Mutating a minibinder against LptC

The target was LptC from Syntrophotalea, the periplasmic protein of the lipopolysaccharide ABC transporter.

Target sequence: MWTHRPEPVSEPPVDSLPANTDLALQDIQYTETSDGLRRWMLTAKSAAYDDQQSKSTVQDMRVEFFDKQGRVQMTLTSREGVWFSETGEIEARGNVVVKTTEGYTVYTERLRYRSRADEVSTDLPVRVESVNMRLSARGMHYRVKERLLTLDSQVKASLPAGIGN

Starting binder sequence: NDNRAEIYFPYDDDNNGYFQLTIYRIDDDGDEIIAELYIFYYTIDDDGELIEYAYIYFEYNEDGEIIYAKYIPDEDIDIN

In silico complex, binder last:
Amino acid sequence: MWTHRPEPVSEPPVDSLPANTDLALQDIQYTETSDGLRRWMLTAKSAAYDDQQSKSTVQDMRVEFFDKQGRVQMTLTSREGVWFSETGEIEARGNVVVKTTEGYTVYTERLRYRSRADEVSTDLPVRVESVNMRLSARGMHYRVKERLLTLDSQVKASLPAGIGN
Amino acid sequence: NDNRAEIYFPYDDDNNGYFQLTIYRIDDDGDEIIAELYIFYYTIDDDGELIEYAYIYFEYNEDGEIIYAKYIPDEDIDIN
């Protein structure tokens, strides 16, 4: 019996493959639709699917989130991500950067998006920056429909006119 | 200091808007109260860039009363 997969375009190191990989793909694009409207689109350099856990692990992830008019309202990038197909949850890991059309940028090391609830959260350190606003905290929750971002604790602000201590 | 904050982005369908930053603290009874409130005013210029041109700042005491307020306009930006 031969190996289960042909030699890939690049030679993978043995210890770099997921332990239980049932399907491996390159140049991934997936669009999530709800009520006839695009909700988000995920792109990645590569993906590996784990059927035992019903999850995909992706590399060099980018997620674009759409408004009701089909325009990009928010973009997330990260070194890697995990997508749980049964729940529609996405977890971004490593150098996570979220940019919004309102000119704000969020930096953290891990974010979880729950598509059914349309919520983004982390329990790790987070920075929120705009032209004149710099905030840091531990933990964040953002409810997209309510347009409300909560910084959970240890908030430190640096604002115009030196207000932030 | 184990405070939290909220940023609220009201919907706005023109080139002008505001957002609110509320910073909380825990009072002596263990209740969460507002400590500070910022209201930032912005406009979106012809290039689509967001410009924050002014803010109002409030400080609150433990009874929920405003004890300090300041308006800080950007003296170098035409608000009109």

All structures and outcomes here were computed predictions, not measurements from an assay.

1. The Glu6→Pro + Leu21→Phe + Phe40→Lys mutant seemed, in the prediction, to bind far less strongly than the starting design, which remained the baseline. Binder Glu6 had rested against target Thr150 and binder Leu21 against target Leu135, while binder Phe40 had no consistent partner. The mutant could not be placed reliably. Proline may have distorted the binder's first strand, which paired with a target strand, but either of the other mutations could also have done harm.

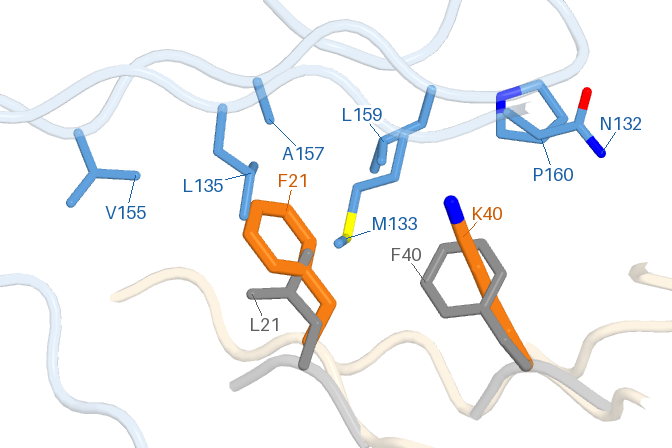
Leu21→Phe and Phe40→Lys, overlaid on the baseline pose near target Met133, Leu135 and Leu159, with old side chains gray, new ones orange and target residues blue. In every panel, a dashed line is a polar contact in that particular model; the text counts only contacts that most of the models share.

2. The predicted interface after Ile7→Leu + Glu52→Thr + Tyr57→Trp was about as stable as before, so the baseline stayed. In a shifted pose, binder Leu7 kept the backbone hydrogen bond to target Leu149 and the packing with Met133 and Leu149, but lost Leu135. Binder residue 52 switched its hydrogen bond from target Ser130 to Asn132, and the new tryptophan found no lasting contact. Leucine apparently served as an adequate aliphatic replacement.

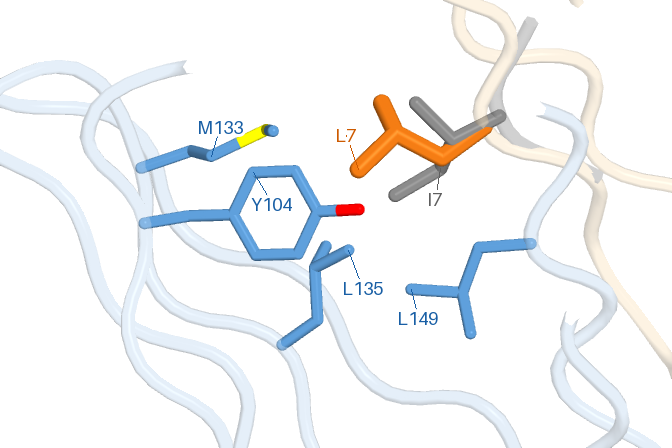
Ile7→Leu, with target Tyr104, Met133, Leu135 and Leu149.

3. Arg4→Val + Glu6→Ala + Leu50→Phe was predicted to disfavor complex formation and was dropped. Binder Val4 still lay against target Asp152, but without arginine's complementary charge. Binder Ala6 only grazed target Thr150, where glutamate had packed, while binder Phe50 reached target Gly103 as well as Glu102. Shortening the first strand's side chains may have been costly, though no mutation was tested alone.

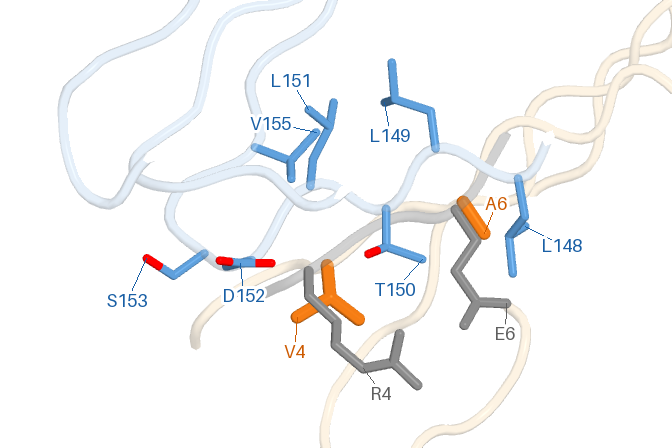
Arg4→Val and Glu6→Ala, with target Leu148, Thr150 and Asp152.

4. Asn3→Lys + Phe9→Glu + Leu50→Arg made no appreciable difference to predicted binding and was not kept. Binder Lys3 maintained backbone pairing with target Gln154. Binder Glu9 lost phenylalanine's packing with target Tyr104 and its backbone bonding to Arg147. Binder Arg50 hydrogen-bonded to the backbone of target Thr101 and Glu102, although near the like charge of Arg147, and binder Asp14 gained a salt bridge with target Arg71. Gains and losses may have cancelled.

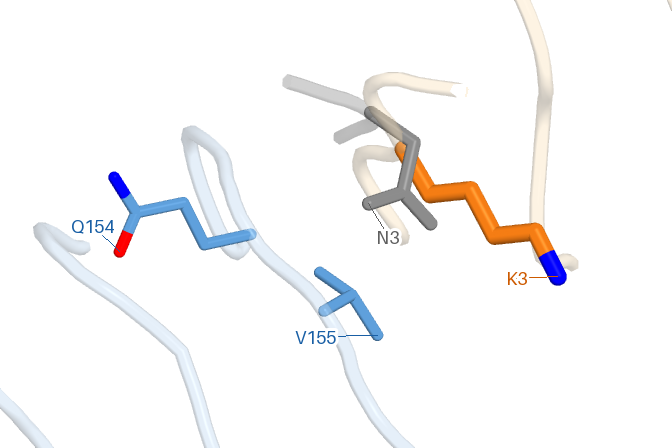
Asn3→Lys, with target Gln154 and Val155.

5. Bearing Tyr11→Pro, the binder was predicted to bind more strongly, and it became the baseline. Tyrosine in this binder loop had only brushed target Arg147, whereas proline packed against it, and binder Tyr8 gained contact with the same arginine. Proline restricts backbone motion, so it may have held the loop after the first strand in a shape that suited the target.

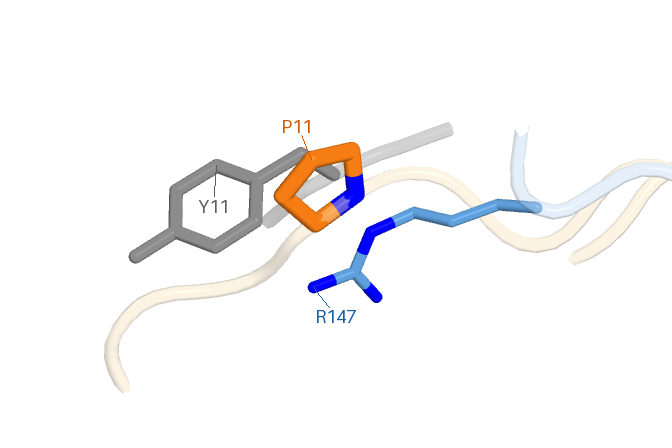
Tyr11→Pro, beside target Arg147.

6. The Asn3→Thr mutant was expected to bind about as well as the baseline and was set aside. In this baseline, binder Asn3 merely skimmed the target, while threonine hydrogen-bonded to the backbone of target Gln154 and Val155. Binder Asp2 also gained contacts, but binder Glu6, Glu52 and Ile72 lost packing. A closer fit at the start of the strand was apparently offset elsewhere.

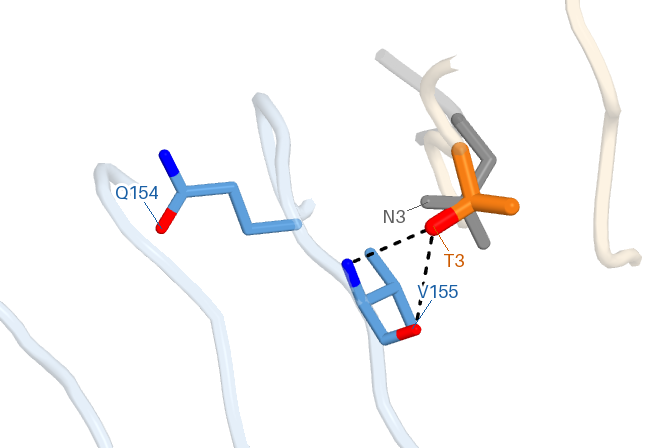
Asn3→Thr, with target Gln154 and Val155.

7. The Ala5→Ile + Ile7→Met + Lys70→Tyr mutant seemed, as modelled, to bind far less strongly than the baseline and was discarded. Binder Ile5 retained alanine's contacts with target Leu151 and Val155, binder Met7 lost target Leu135, and binder Tyr70 hardly reached target Ile163. Binder Arg4 also parted from target Asp152, and binder Glu52 from target Ser130. Losing Leu135 had been tolerated in mutant 2, so crowding between the paired strands was a possible cause, though the contacts did not establish it.

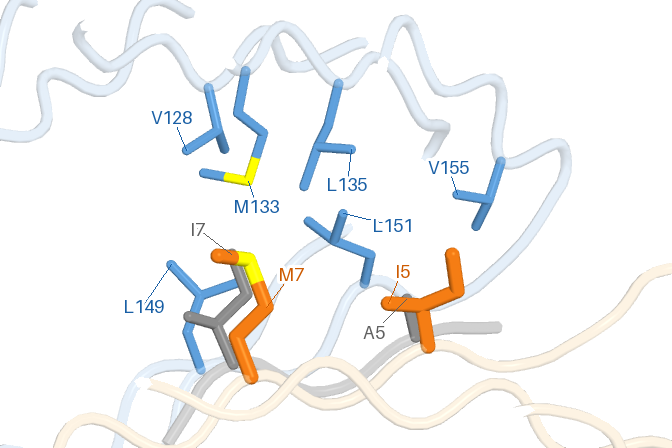
Ile7→Met and Ala5→Ile, with target Met133, Leu135, Leu149, Leu151 and Val155.

8. The computed interface after Ile79→Tyr was about as stable as before, and the baseline was unchanged. Neither side chain made a persistent target contact from this loop near the binder's C terminus. Elsewhere, binder Tyr55 moved from target Ile163 to Pro160, and binder Ile72 also left Ile163, with no evident consequence.

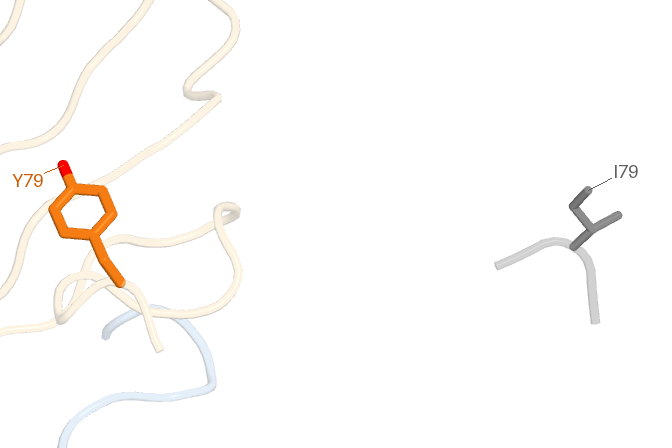
Ile79→Tyr, with the baseline binder overlaid on the mutant pose and no target residue near enough to draw.

9. Phe19→Val + Leu50→Val + Lys70→Leu was predicted to favor complex formation and became the baseline. On the binder's second strand, Phe19 had contacted target Met133, whereas Val19 met target Glu102 and Tyr104. Binder Val50 stayed against Glu102, and binder Leu70 only grazed target Ala161. Binder Phe40 gained packing with target Asn132, although binder Glu52 lost hydrogen bonds. The smaller valines, which suit strands, may have let the sheet settle better, but the gain belonged to the combination.

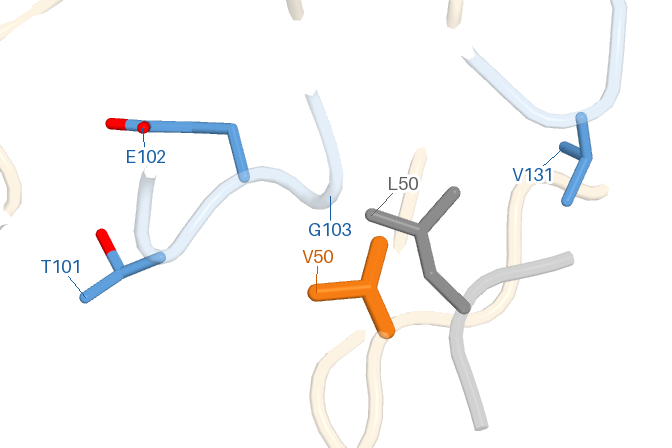
Leu50→Val, with target Thr101, Glu102, Gly103 and Val131.

10. Asn3→Thr + Asp31→Asn + Leu70→Glu improved predicted binding and was carried forward. Binder Thr3 preserved backbone pairing with target Gln154 and Val155. Binder Asp2 gained contacts with target Ser153 and Gln154, and binder Ile7 reached target Tyr104. Binder Asn31 had no regular partner, and binder Glu70 scarcely met target Gly164. Because Asn3→Thr alone had been neutral on an earlier baseline, the gain presumably depended on its companions or on the changed background.

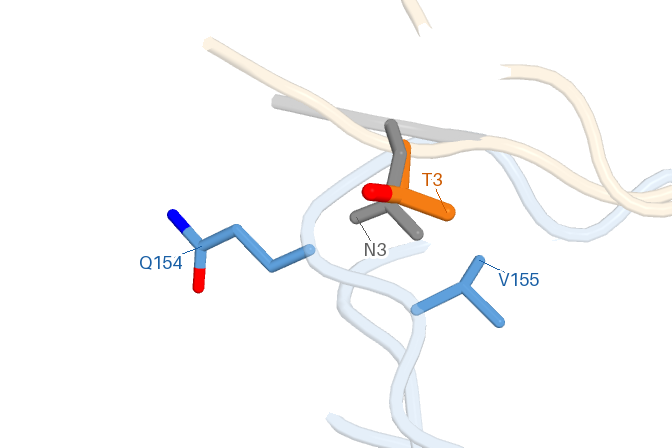
Asn3→Thr, beside target Gln154 and Val155.

11. Bearing Ala5→Met + Ile7→Asp + Tyr38→Phe, the binder was predicted to bind far less strongly, and the baseline stood. No dependable bound arrangement emerged. Previously, binder Ala5 had packed with target Leu151 and Val155, binder Ile7 with target Tyr104 and Leu149, and binder Tyr38 with target Leu159. Burying aspartate's charge in this hydrophobic patch was a plausible cause, as was the extra bulk at position 5, which recalled mutant 7.

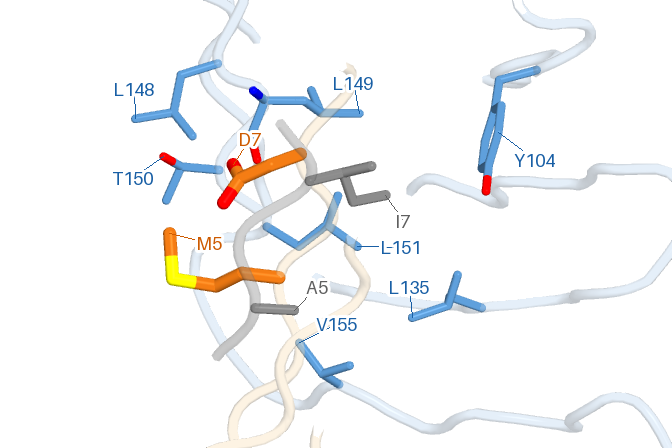
Ile7→Asp and Ala5→Met, overlaid on the baseline pose near target Tyr104, Leu149, Leu151 and Val155.

12. The Pro10→Phe + Ile44→Tyr + Tyr55→Phe mutant was expected to bind about as well as the baseline and was not adopted. Binder Tyr44 packed against target Thr101 and hydrogen-bonded to its backbone, where isoleucine had made only glancing contact. Binder Phe55 held target Ile163 without needing a hydroxyl, and binder Phe10 found no stable partner. Binder Tyr8 and Phe9 gave up some contact with target Arg147, perhaps cancelling the gains.

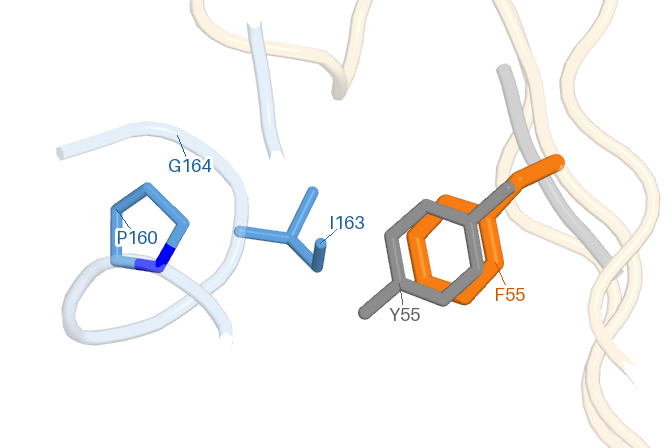
Tyr55→Phe, with target Pro160, Ile163 and Gly164.

13. The Tyr38→Ile + Tyr42→Gln + Val50→Lys mutant seemed, in the prediction, to bind less strongly than the baseline and was dropped. Binder Ile38 still met target Leu159, but binder Gln42 lost tyrosine's packing against target Glu102. Binder Lys50 touched that glutamate without forming a salt bridge and lost target Gly103. Binder Ile7 and Phe9 also withdrew from target Tyr104 and Glu102, respectively, suggesting that the fit around this patch had loosened.

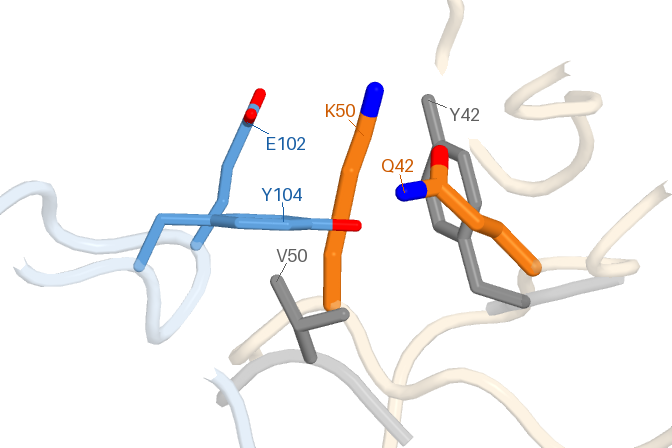
Val50→Lys and Tyr42→Gln near target Glu102 and Tyr104, with the baseline binder overlaid on the mutant pose.

14. The modelled interface after Leu21→Glu + Phe40→Tyr + Glu70→Gln was far less stable, so the baseline remained. The mutant's position on the target was uncertain. Binder Leu21 had covered target Met133 and Leu135, and binder Phe40 had shared Met133, whereas binder Glu70 had been peripheral. A carboxylate probably suited that nonpolar surface poorly. However, positions 21 and 40 changed together, as in mutant 1, so their effects could not be separated.

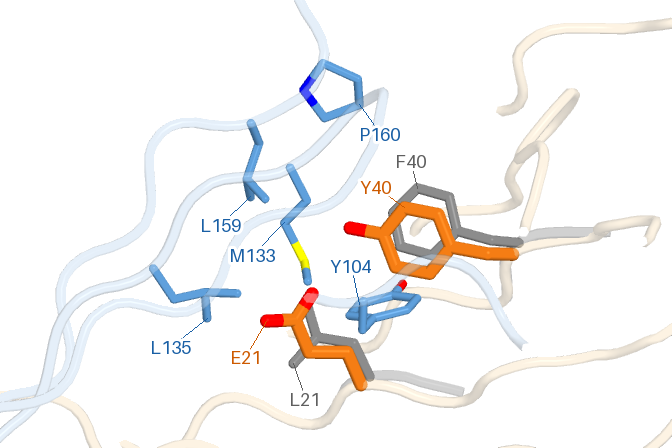
Phe40→Tyr and Leu21→Glu, overlaid on the baseline pose near target Met133, Leu135 and Leu159.

15. Asp12→Arg was predicted to leave complex formation essentially unaffected and was not kept. Aspartate in this binder loop had brushed target Arg71, and arginine instead brushed target Thr101. Reversing the charge probably mattered little because neither side chain engaged the target closely.

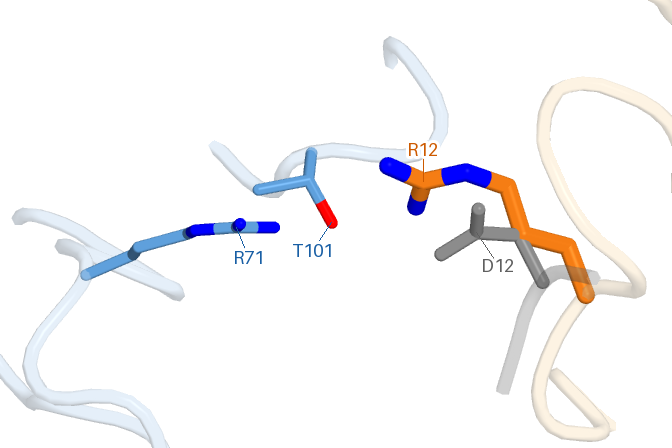
Asp12→Arg, with target Arg71 and Thr101.

16. Glu6→Trp + Phe9→Leu + Tyr42→Gln greatly impaired predicted binding and was discarded. Binder Leu9 kept target Tyr104 and Arg147 but lost phenylalanine's reach to Glu102, Tyr142 and Leu149. Binder residues 19 and 42 no longer packed against target Glu102, nor binder Tyr8 and Pro11 against target Arg147, although binder Trp6 gained target Leu148. Removing both aromatic rings may have hollowed out this end of the interface. Yet Phe9→Glu had been tolerated in mutant 4, so any need for phenylalanine depended on context.

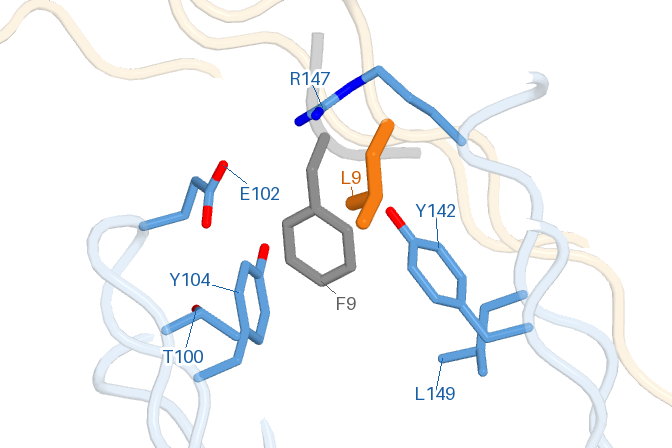
Phe9→Leu, with target Glu102, Tyr104, Tyr142, Arg147 and Leu149.

The best design overall was mutant 10, with a confidently modelled interface and far better predicted binding than the start. Its accumulated mutations were Asn3→Thr + Tyr11→Pro + Phe19→Val + Asp31→Asn + Leu50→Val + Lys70→Glu.

Final binder sequence: NDTRAEIYFPPDDDNNGYVQLTIYRIDDDGNEIIAELYIFYYTIDDDGEVIEYAYIYFEYNEDGEIIYAEYIPDEDIDIN

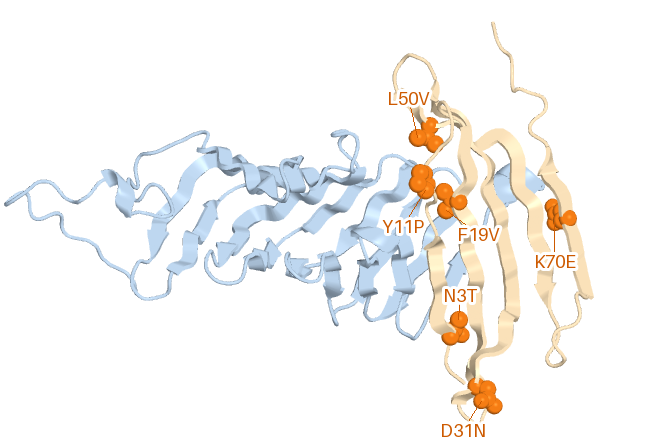
The final complex, with the target pale blue, the binder pale orange and side chains that differ from the start as orange spheres.

The predictions favored a binder whose residues 3, 5, 7 and 9 paired backbone to backbone with the target stretch from Arg147 to Val155. Along that edge they favored small alanine at 5 and a branched aliphatic residue, isoleucine or leucine, at 7, while position 3 accepted several polar side chains. In the following loop, proline at 11, against target Arg147, was the only individually demonstrated improvement.

Around this pairing, the favored design covered the target's Glu102 and Tyr104 patch with aromatic rings at binder positions 9 and 42 and compact valines at 19 and 50. Nonpolar binder Leu21 and Phe40 covered the surface formed by target Met133 and Leu135, and rings at binder positions 38 and 55 met target Leu159 and Ile163. Binder positions 12 and 79 mattered little in the mutations tried.

The predictions disfavored combinations that enlarged binder Ala5, put methionine or aspartate at 7, replaced Leu21 and Phe40, exchanged Tyr42 for glutamine, or replaced Glu6 with proline, alanine or tryptophan. Each warning came from mutations made together, but collectively they argued for preserving the strand pairing and keeping charge off the target's hydrophobic surface.